Redesigning a minibinder against a Pseudomonas lysozyme inhibitor

The starting design is a 66-residue minibinder that lays a four-stranded sheet against its target, the inhibitor of vertebrate lysozyme from Pseudomonas mangrovi. All structures and changes in binding described here are computed, and none is measured.

Target: MIAAWLAIASSAVSAAEAVDLRTLLANEEFRRSWQQLMQAEERLPEWIINLDGQSFPMQALEADGKRYLFGKLCEPERCSGERLFVLVDWDKDQAHALYVRLPEAMPADRAPSRYATLRWLGEPDALLQQVLQEQLAQEADWY

Starting binder: MKKWELQFVFISEDGNVLDIFLKKGDKKMVLLYDKDKKIYKKWENSFGKGEEISADEFFDLVKEAL

Predicted structure:
């Protein structure tokens, strides 16, 4: 049992490291949900619409006893300037996101938290907003 | 009849928690195994906080999805 669990875990870790937000578009329900969300929004950059910015491996998170998928992207070639944090409610095929923008040419010695524009996507409730803000607060250069 | 199909598998950074995301048509499920606590849980198309299940049920669901 323990040895079999370790073998399964090793294979699963390799598969999990390959999963990012863009690969979720292969899932029909998520693709439809994301496309509907994007159609409801105005003036989003293409790397958000297509989820083809610089990506990071996804992970599972727990909030209020429920498991969510979490992923993040950033603007190609300017990862510190624009970032997207996404929570996916798997059982409802719903995505919620926090889109973070910094002024263009912002000096490196300025704290991003004081100058960033935050934009909520997919109408996250207070719990999900808190979860997304906690992920943003963990960014090394945020304060 | 459709069976539960594996969609994603995640393992926590410390290797302790395994999450398995499953789909069966329009239905969704998440399975969780916590190795240190020896707890198995599932969430089905649910508004609840998950349900502790037996190891037998957990592995039966995993086998169905493979």
């Amino acid at each position: 049992m323990i040895a079999a669990w370790l073998a399964i875990a090793s294979s699963a870790v390799s598969a999990a490291e390959a999963v990012d937000l863009r690969t979720l578009l292969a899932n029909e329900e998520f693709r439809r949900s994301w496309q509907q969300l994007m159609q409801a929004e105005e003036r989003l950059p293409e790397w958000i619409i297509n989820l083809d910015g610089q990506s990071f491996p996804m992970q599972a998170l727990e909030a209020d006893g429920k498991r969510y998928l979490f992923g993040k992207l950033c603007e190609p070639e300017r990862c510190s300037g624009e970032r997207l944090f996404v929570l996916v409610d798997w059982d409802k095929d719903q995505a919620h996101a926090l889109y973070v923008r910094l002024p263009e040419a912002m000096p490196a010695d300025r704290a991003p938290s004081r100058y960033a524009t935050l934009r909520w996507l997919g109408e996250p409730d207070a719990l999900l907003q808190q979860v997304l803000q906690e992920q943003l607060a963990q960014e090394a250069d945020w304060y | 009849m459709k069976k539960w199909e594996l969609q994603f598998v995640f393992i926590s950074e410390d290797g302790n928690v395994l999450d398995i995301f499953l789909k069966k048509g329009d239905k969704k499920m998440v399975l969780l195994y916590d190795k240190d606590k020896k707890i198995y849980k599932k969430w089905e198309n649910s508004f609840g906080k998950g349900e502790e299940i037996s190891a037998d049920e957990f592995f039966d669901l995993v086998k169905e999805a493979l």

The binder's Phe8, Phe10 and Phe21 cover a largely nonpolar target surface that includes Val19, Leu24, Ala60, Leu69 and Trp90. Around it, the binder's Asp19, Lys23, Lys28 and Lys49 form salt bridges with the target's Arg67, Glu29, Asp93 and Asp64, respectively. Each design below makes two replacements in the running best, initially this starting design, and is compared with it. Replacements are always in the binder.

1. Phe8Met and Lys23Tyr. Phe8, on the first strand, rests against the target's Val19, Leu24, Leu69 and Trp90, while Lys23, on the second, pairs with its Glu29. The predicted effect on binding is strongly unfavorable. No reliable bound arrangement emerges. Giving up an aromatic ring and a charge pair could both matter, and the two cannot be separated here.

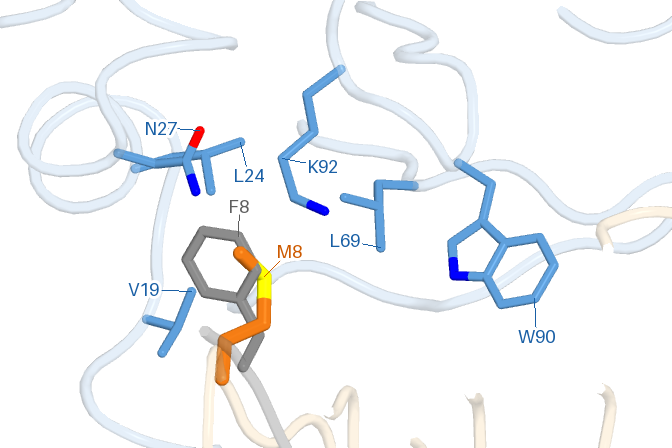
Phe8Met near the target's Val19, Leu24, Leu69 and Trp90, with the old side chain gray, the new one orange and target residues blue. The close-ups each come from a single predicted structure, whose polar contacts are dashed; the discussion ignores those that don't recur across predictions.

2. Phe8Met and Asp19Lys. Phe8 sits on the same nonpolar patch, and Asp19, on the second strand, touches the target's Ala60 and pairs with its Arg67. After these replacements, the binder is predicted to bind far more loosely. Its placement is again uncertain. Lysine would put a positive charge beside the target's arginine, although Phe8Met, shared with design 1, may be enough to explain the loss.

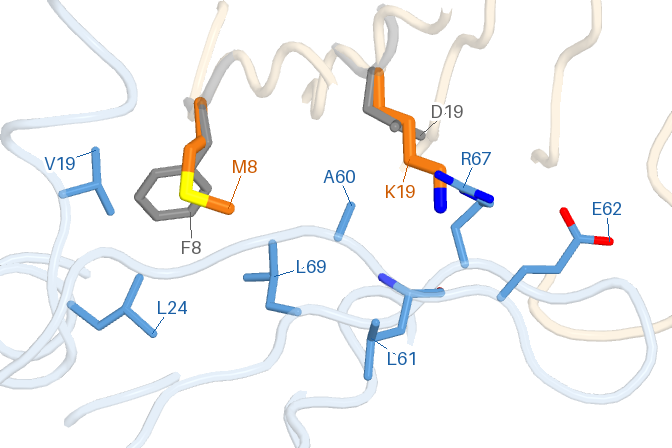
Phe8Met and Asp19Lys laid onto the earlier pose, with the target's Val19, Leu24, Arg67 and Leu69.

3. Gln7Lys and Phe10Leu, both on the first strand. Gln7 hydrogen-bonds to the target's Asn27 and touches its Trp90, and Phe10 contacts its Val19, Met58, Gln59, Ala60 and Leu69. With this pair, the modelled association seems to improve, making this the running best. Lys7 keeps the Trp90 contact without the hydrogen bond, and Leu10 reaches the same target residues as the ring did. An aliphatic side chain apparently suffices there, but the contacts do not explain the gain.

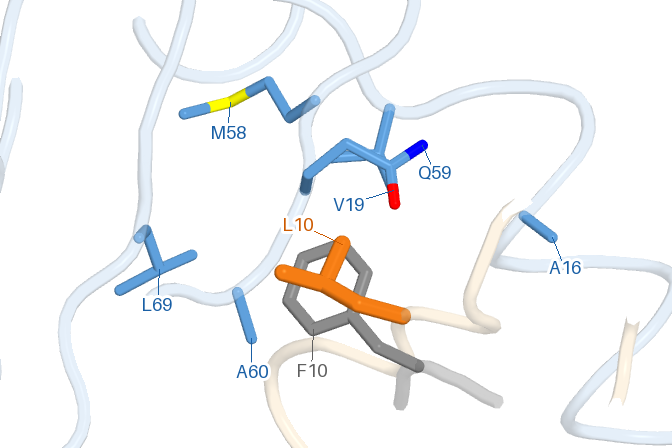
Phe10Leu among the target's Val19, Met58, Gln59, Ala60 and Leu69.

4. Asp19Phe and Lys28Glu. Asp19 pairs with the target's Arg67. Lys28, on the third strand, lies against the target's Trp90 and Asp91, hydrogen-bonds to the Trp90 backbone and pairs with Asp93. Assuming the binder acquires both, the complex is expected to be much less stable. The model cannot place the binder convincingly. Two salt bridges lose their binder partners, and glutamate would probably be repelled by the target's aspartates.

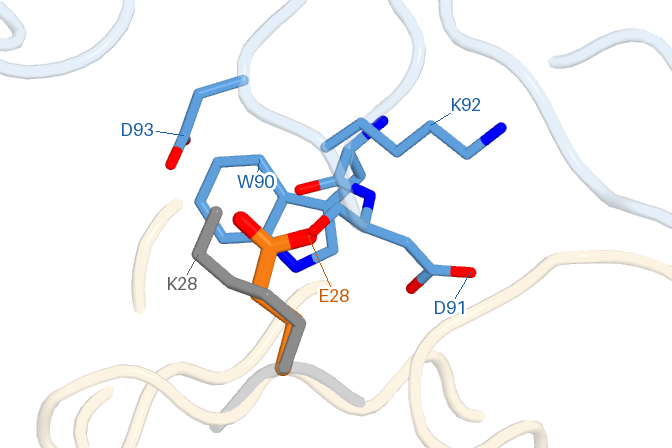
Lys28Glu laid onto the earlier pose, beside the target's Trp90, Asp91 and Asp93.

5. Ile11Val and Gly48Glu. Ile11, on the first strand, only grazes the target's Gln59, and Gly48, in a loop, just brushes its Gly65. Our model suggests that the pair enhances recognition of the target, and both are carried forward. Val11 has no lasting contact, and Glu48 merely skims the target's Asp64, Gly65 and Lys66. However, the binder's Phe47 now settles against the target's Lys66, Trp90 and Asp91, while its Lys49 lets go of Asp64. The benefit may come from this rearranged loop.

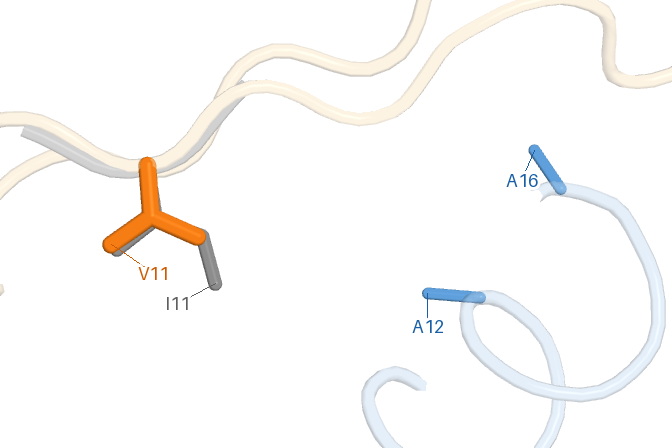
Ile11Val near the target's Ala12 and Ala16.

6. Leu32Tyr and Trp43Lys. Leu32 and Trp43, on the third and fourth strands, both lean on the target's Arg67, and Trp43 also hydrogen-bonds to the backbone of its Gly65. The computed effect is very unfavorable. Both new residues still touch Arg67, and Lys43 pairs with the target's Asp89 and Asp91, though close to its Lys92. The binder shifts, and its Met29 loses a backbone hydrogen bond to the target's Trp90. The new salt bridges apparently do not make up for the disturbed fit.

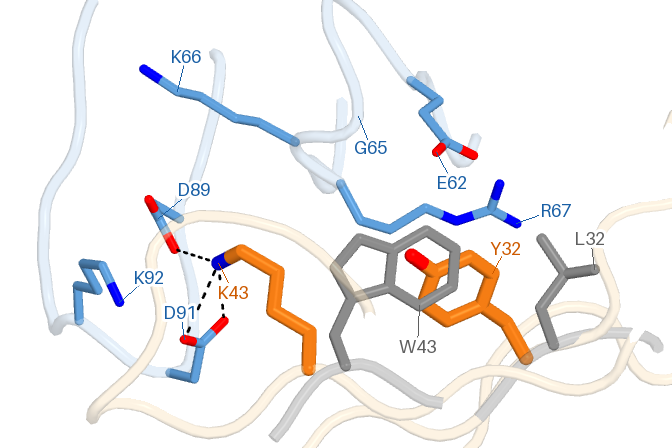
Trp43Lys and Leu32Tyr with the target's Gly65, Arg67, Asp89, Asp91 and Lys92.

7. Leu6Ile and Phe21Gly. Leu6, on the first strand, makes no consistent target contact, whereas Phe21, on the second, lies against the target's Ala60, Leu69 and Trp90. After these replacements, the binder is expected to bind more loosely. Ile6 stays clear of the target and Gly21 hardly reaches Trp90. The binder's Leu22 and Met29 also lose their backbone hydrogen bonds to that tryptophan, so removing the ring plausibly loosens its surroundings too.

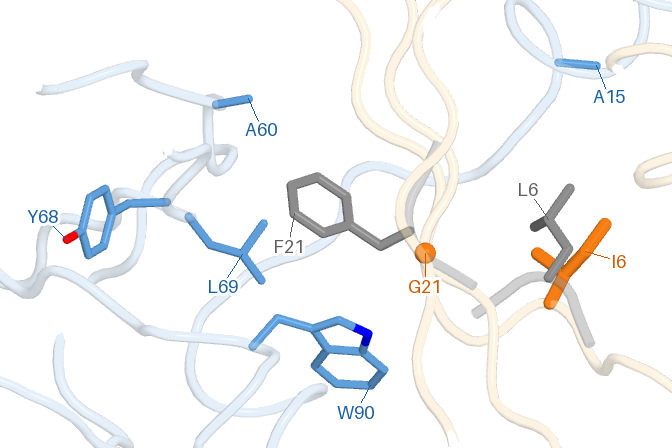
Phe21Gly and Leu6Ile, with the target's Ala60, Leu69 and Trp90.

8. Phe21Leu and Lys28Arg. Phe21 spans the target's Ala60, Leu69 and Trp90, and Lys28 engages its Trp90, Asp91 and Asp93. With this pair, the predicted association seems to deteriorate sharply. Leu21 keeps Leu69 and Trp90 but misses Ala60. Arg28 adds a salt bridge to the target's Glu29 but lacks the hydrogen bond to the Trp90 backbone. Both changes look conservative, so exact shape may matter at one or both positions.

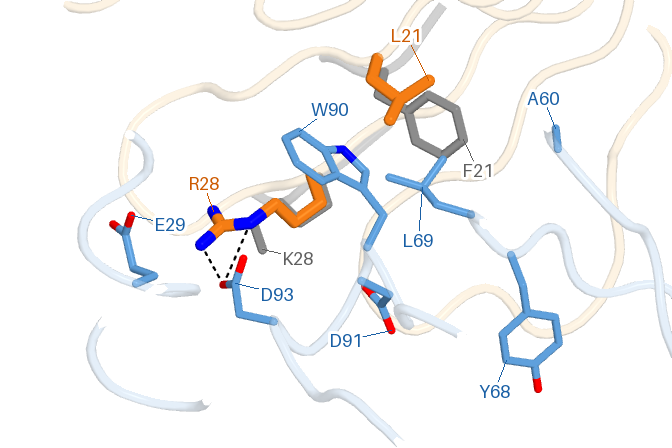
Lys28Arg and Phe21Leu with the target's Glu29, Leu69, Trp90 and Asp93.

9. Leu6Glu and Trp43Asn. Leu6 has no regular partner, while Trp43 engages the target's Gly65 and Arg67. With both in place, the complex is predicted to be far less stable. No dependable pose is found. Asparagine offers little of the flat surface that tryptophan can lay against arginine, though an added charge at binder position 6 could also upset the fold.

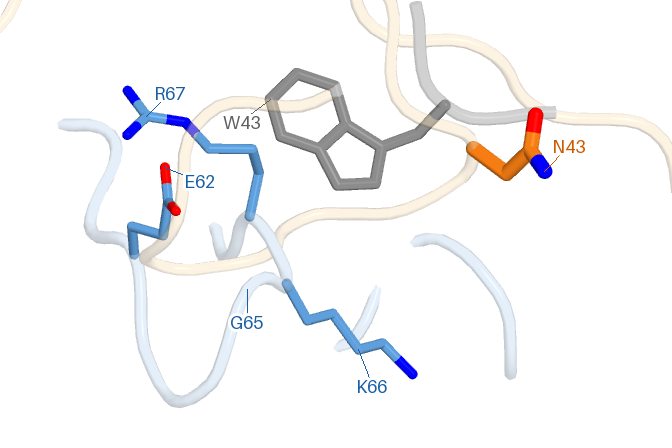
Trp43Asn laid onto the earlier pose, near the target's Gly65, Lys66 and Arg67.

10. Phe21Ile and Lys49Tyr. Phe21 occupies its site by the target's Leu69 and Trp90, and Lys49, in the loop, now only brushes the target's Gly65. Our model suggests that the pair severely hinders recognition. The binding mode is left unresolved. Since Lys49 makes so little contact, the likelier cause is that branched isoleucine cannot stand in for a flat ring.

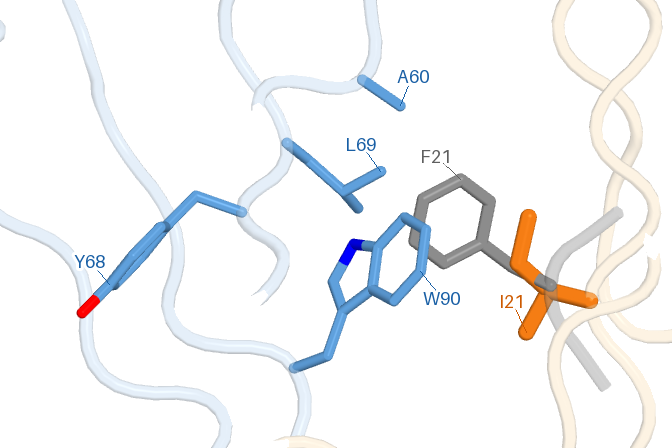
Phe21Ile beside the target's Ala60, Leu69 and Trp90.

11. Leu18Trp and Tyr33Gln. Leu18, on the second strand, touches Trp5 and Ile8 in the target's N-terminal helix, and Tyr33, on the third, also meets that Trp5. The predicted effect is heavily unfavorable. The binder finds no trustworthy position. Tryptophan may crowd the helix, while glutamine would give it less nonpolar surface to rest on.

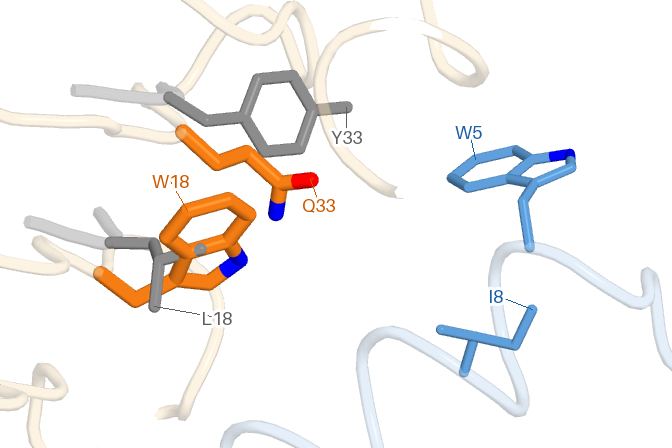
Leu18Trp and Tyr33Gln with the target's Trp5 and Ile8.

12. Val30Ile and Glu48Gly. Val30, on the third strand, contacts the target's Arg67, and Glu48 skims its Asp64, Gly65 and Lys66. After these replacements, the binder is predicted to bind much more loosely. Ile30 touches the target's Trp90 instead of Arg67. The binder's Gly48 and Ser46 form backbone hydrogen bonds with the target's Gly65 and Arg67, but its Leu22 and Met29 lose theirs to Trp90. Restoring flexible glycine may let the loop resettle at the sheet's expense.

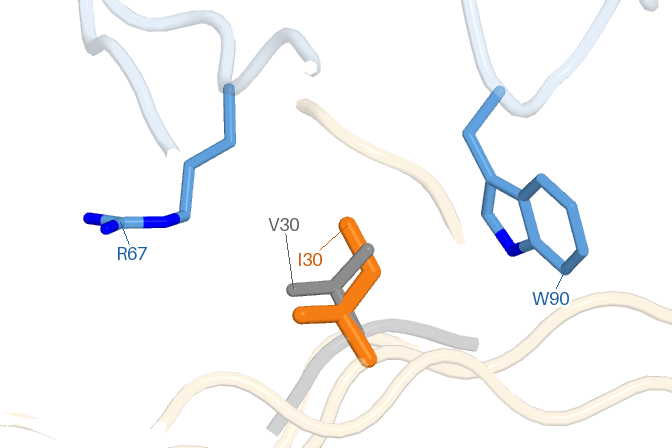
Val30Ile with the target's Arg67 and Trp90.

13. Phe21Lys and Phe47Leu. Phe21 covers the target's Ala60, Leu69 and Trp90, and Phe47, in the loop, contacts its Lys66, Trp90 and Asp91. With this pair, the modelled association seems to deteriorate badly. There is no credible pose to inspect. Two rings leave the neighborhood of Trp90, and a charge on a nonpolar patch is probably costly.

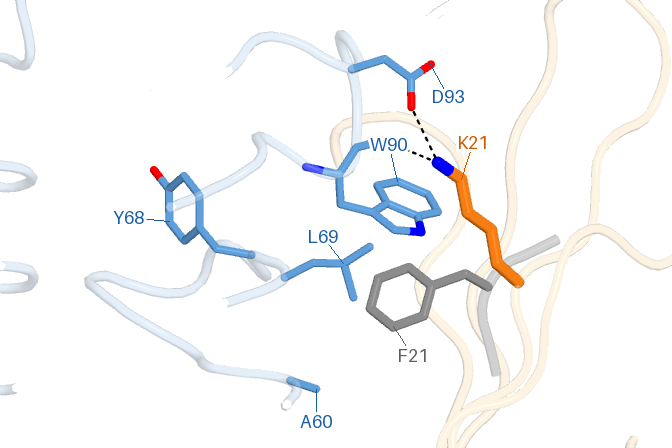
Phe21Lys near the target's Leu69, Trp90 and Asp93.

14. Leu6Tyr and Phe21Met. Leu6 lacks a steady partner, and Phe21 rests on the target's Ala60, Leu69 and Trp90. Assuming the binder acquires both, the complex is expected to be less stable. Tyr6 reaches the target's Asn27, and Met21 retains Leu69 and Trp90. The binder's Lys23 gains contacts, but its Lys28 and Met29 lose their hydrogen bonds to Trp90. Flexible methionine may support this region less well than a rigid ring.

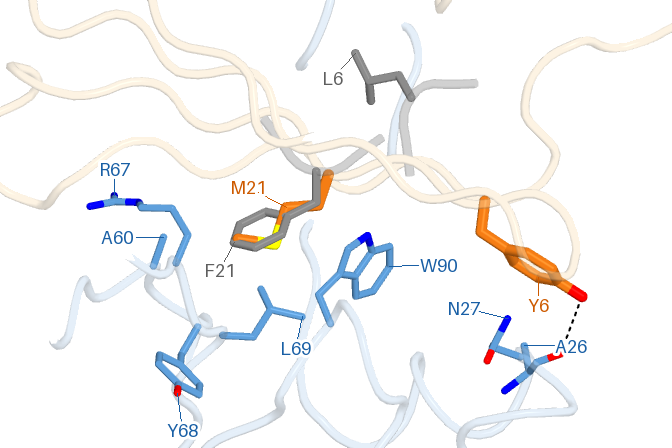
Phe21Met and Leu6Tyr with the target's Asn27, Leu69 and Trp90.

15. Phe21Asp and Met29Gln. Phe21 sits on the nonpolar patch, and Met29, on the third strand, hydrogen-bonds through its backbone to the target's Trp90. Our model suggests that the pair greatly hinders recognition. Asp21 forms a salt bridge with the target's Arg67, Gln29 has no lasting contact, and the binder's Leu22 loses its bond to Trp90. The charge pair seems a poor trade for the lost packing and hydrogen bonds.

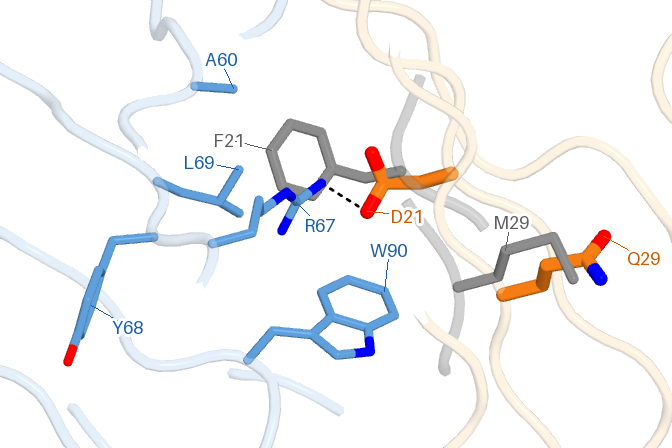
Phe21Asp and Met29Gln with the target's Arg67, Leu69 and Trp90.

16. Phe21Tyr and Trp43Lys. Phe21 contacts the target's Ala60, Leu69 and Trp90, and Trp43 its Gly65 and Arg67. The computed effect is markedly unfavorable. The model settles on no clear arrangement. Tyrosine's hydroxyl may fit poorly in a nonpolar site, but Trp43Lys also accompanied the large loss in design 6 and could be responsible.

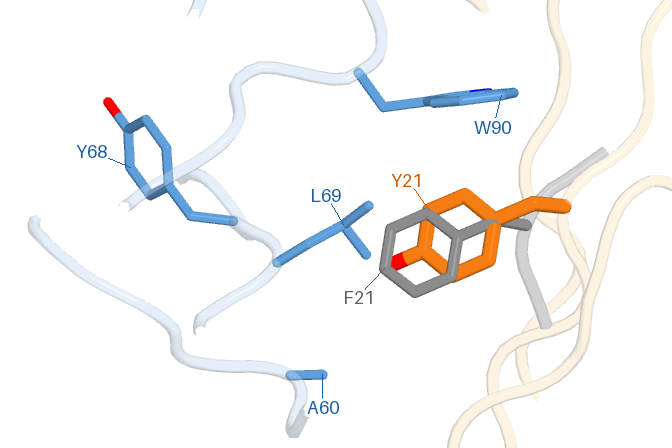
Phe21Tyr beside the target's Ala60, Leu69 and Trp90.

17. Leu10Val and Phe21Met. Leu10 touches the target's Val19, Met58, Gln59, Ala60 and Leu69, sharing the last two with Phe21. After these replacements, the binder is predicted to bind more loosely. Val10 reaches only Gln59 and Leu69, and Met21 only Leu69 and Trp90. Valine looks too short for its site, although Phe21Met was also part of the loss in design 14.

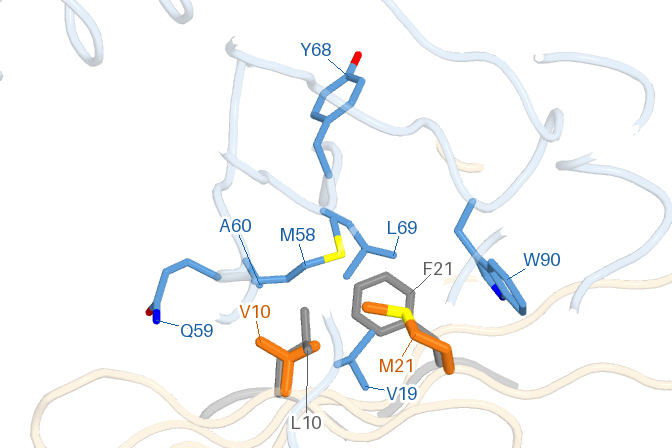
Leu10Val and Phe21Met with the target's Val19, Met58, Gln59, Ala60, Leu69 and Trp90.

18. Val30Ile and Leu61Ile. Val30 leans on the target's Arg67, and Leu61, in the binder's helix, has no consistent target contact. With this pair, the predicted association seems to improve, and both are kept. Ile61 stays off the target, while Ile30 spans Arg67 and Trp90. The binder's Phe8 and Phe47 lose contact with the target's Leu69 and Trp90, respectively. The extra reach of Ile30 may help, though Ile61 could act through the fold. Since design 12 also carried Val30Ile, its loss now points toward Glu48Gly.

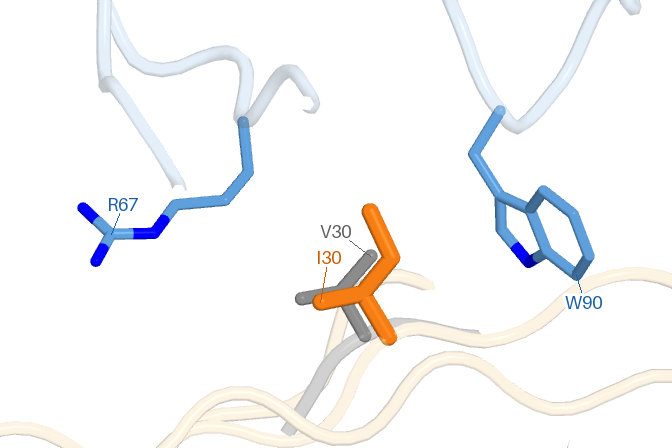
Val30Ile with the target's Arg67 and Trp90.

Design 18 is the overall best, carrying Gln7Lys, Phe10Leu, Ile11Val, Val30Ile, Gly48Glu and Leu61Ile. It is predicted to bind far better than the start, with a confidently modelled interface.

Final binder: MKKWELKFVLVSEDGNVLDIFLKKGDKKMILLYDKDKKIYKKWENSFEKGEEISADEFFDIVKEAL

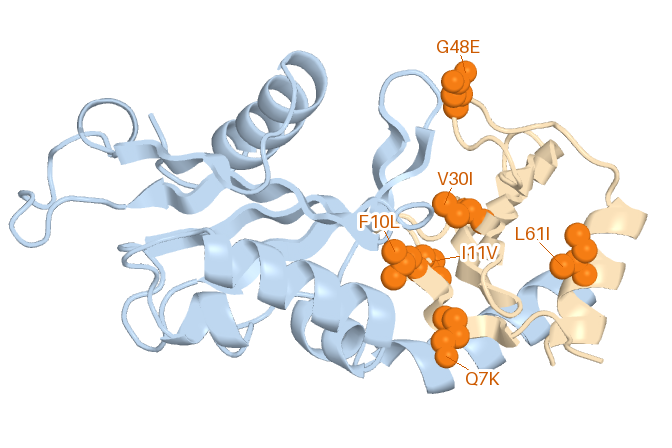
The whole final complex, with the target pale blue, the binder pale orange and side chains that differ from the start as orange spheres.

Because replacements came in pairs, each position's preference is an inference. The predictions favor nonpolar cover for the target's Val19, Leu24, Ala60, Leu69 and Trp90, supplied by the binder's Phe8, Leu10 and Phe21. Every design that replaces Phe21 is predicted to fare worse, even with another hydrophobic or aromatic residue. The predictions also favor binder Ile30 spanning the target's Arg67 and Trp90, Trp43 against that arginine, and Leu18 and Tyr33 against the target's N-terminal helix.

At the rim, the predictions favor keeping the binder's Asp19 opposite the target's Arg67, Lys23 opposite Glu29 and Lys28 opposite Asp93, with glutamate rather than glycine at binder position 48. They argue against reversing those salt bridges, giving up the rings at binder positions 8, 21 and 43, or gaining new polar contacts at the cost of the hydrogen bonds from the binder's Leu22, Lys28 and Met29 to the target's Trp90.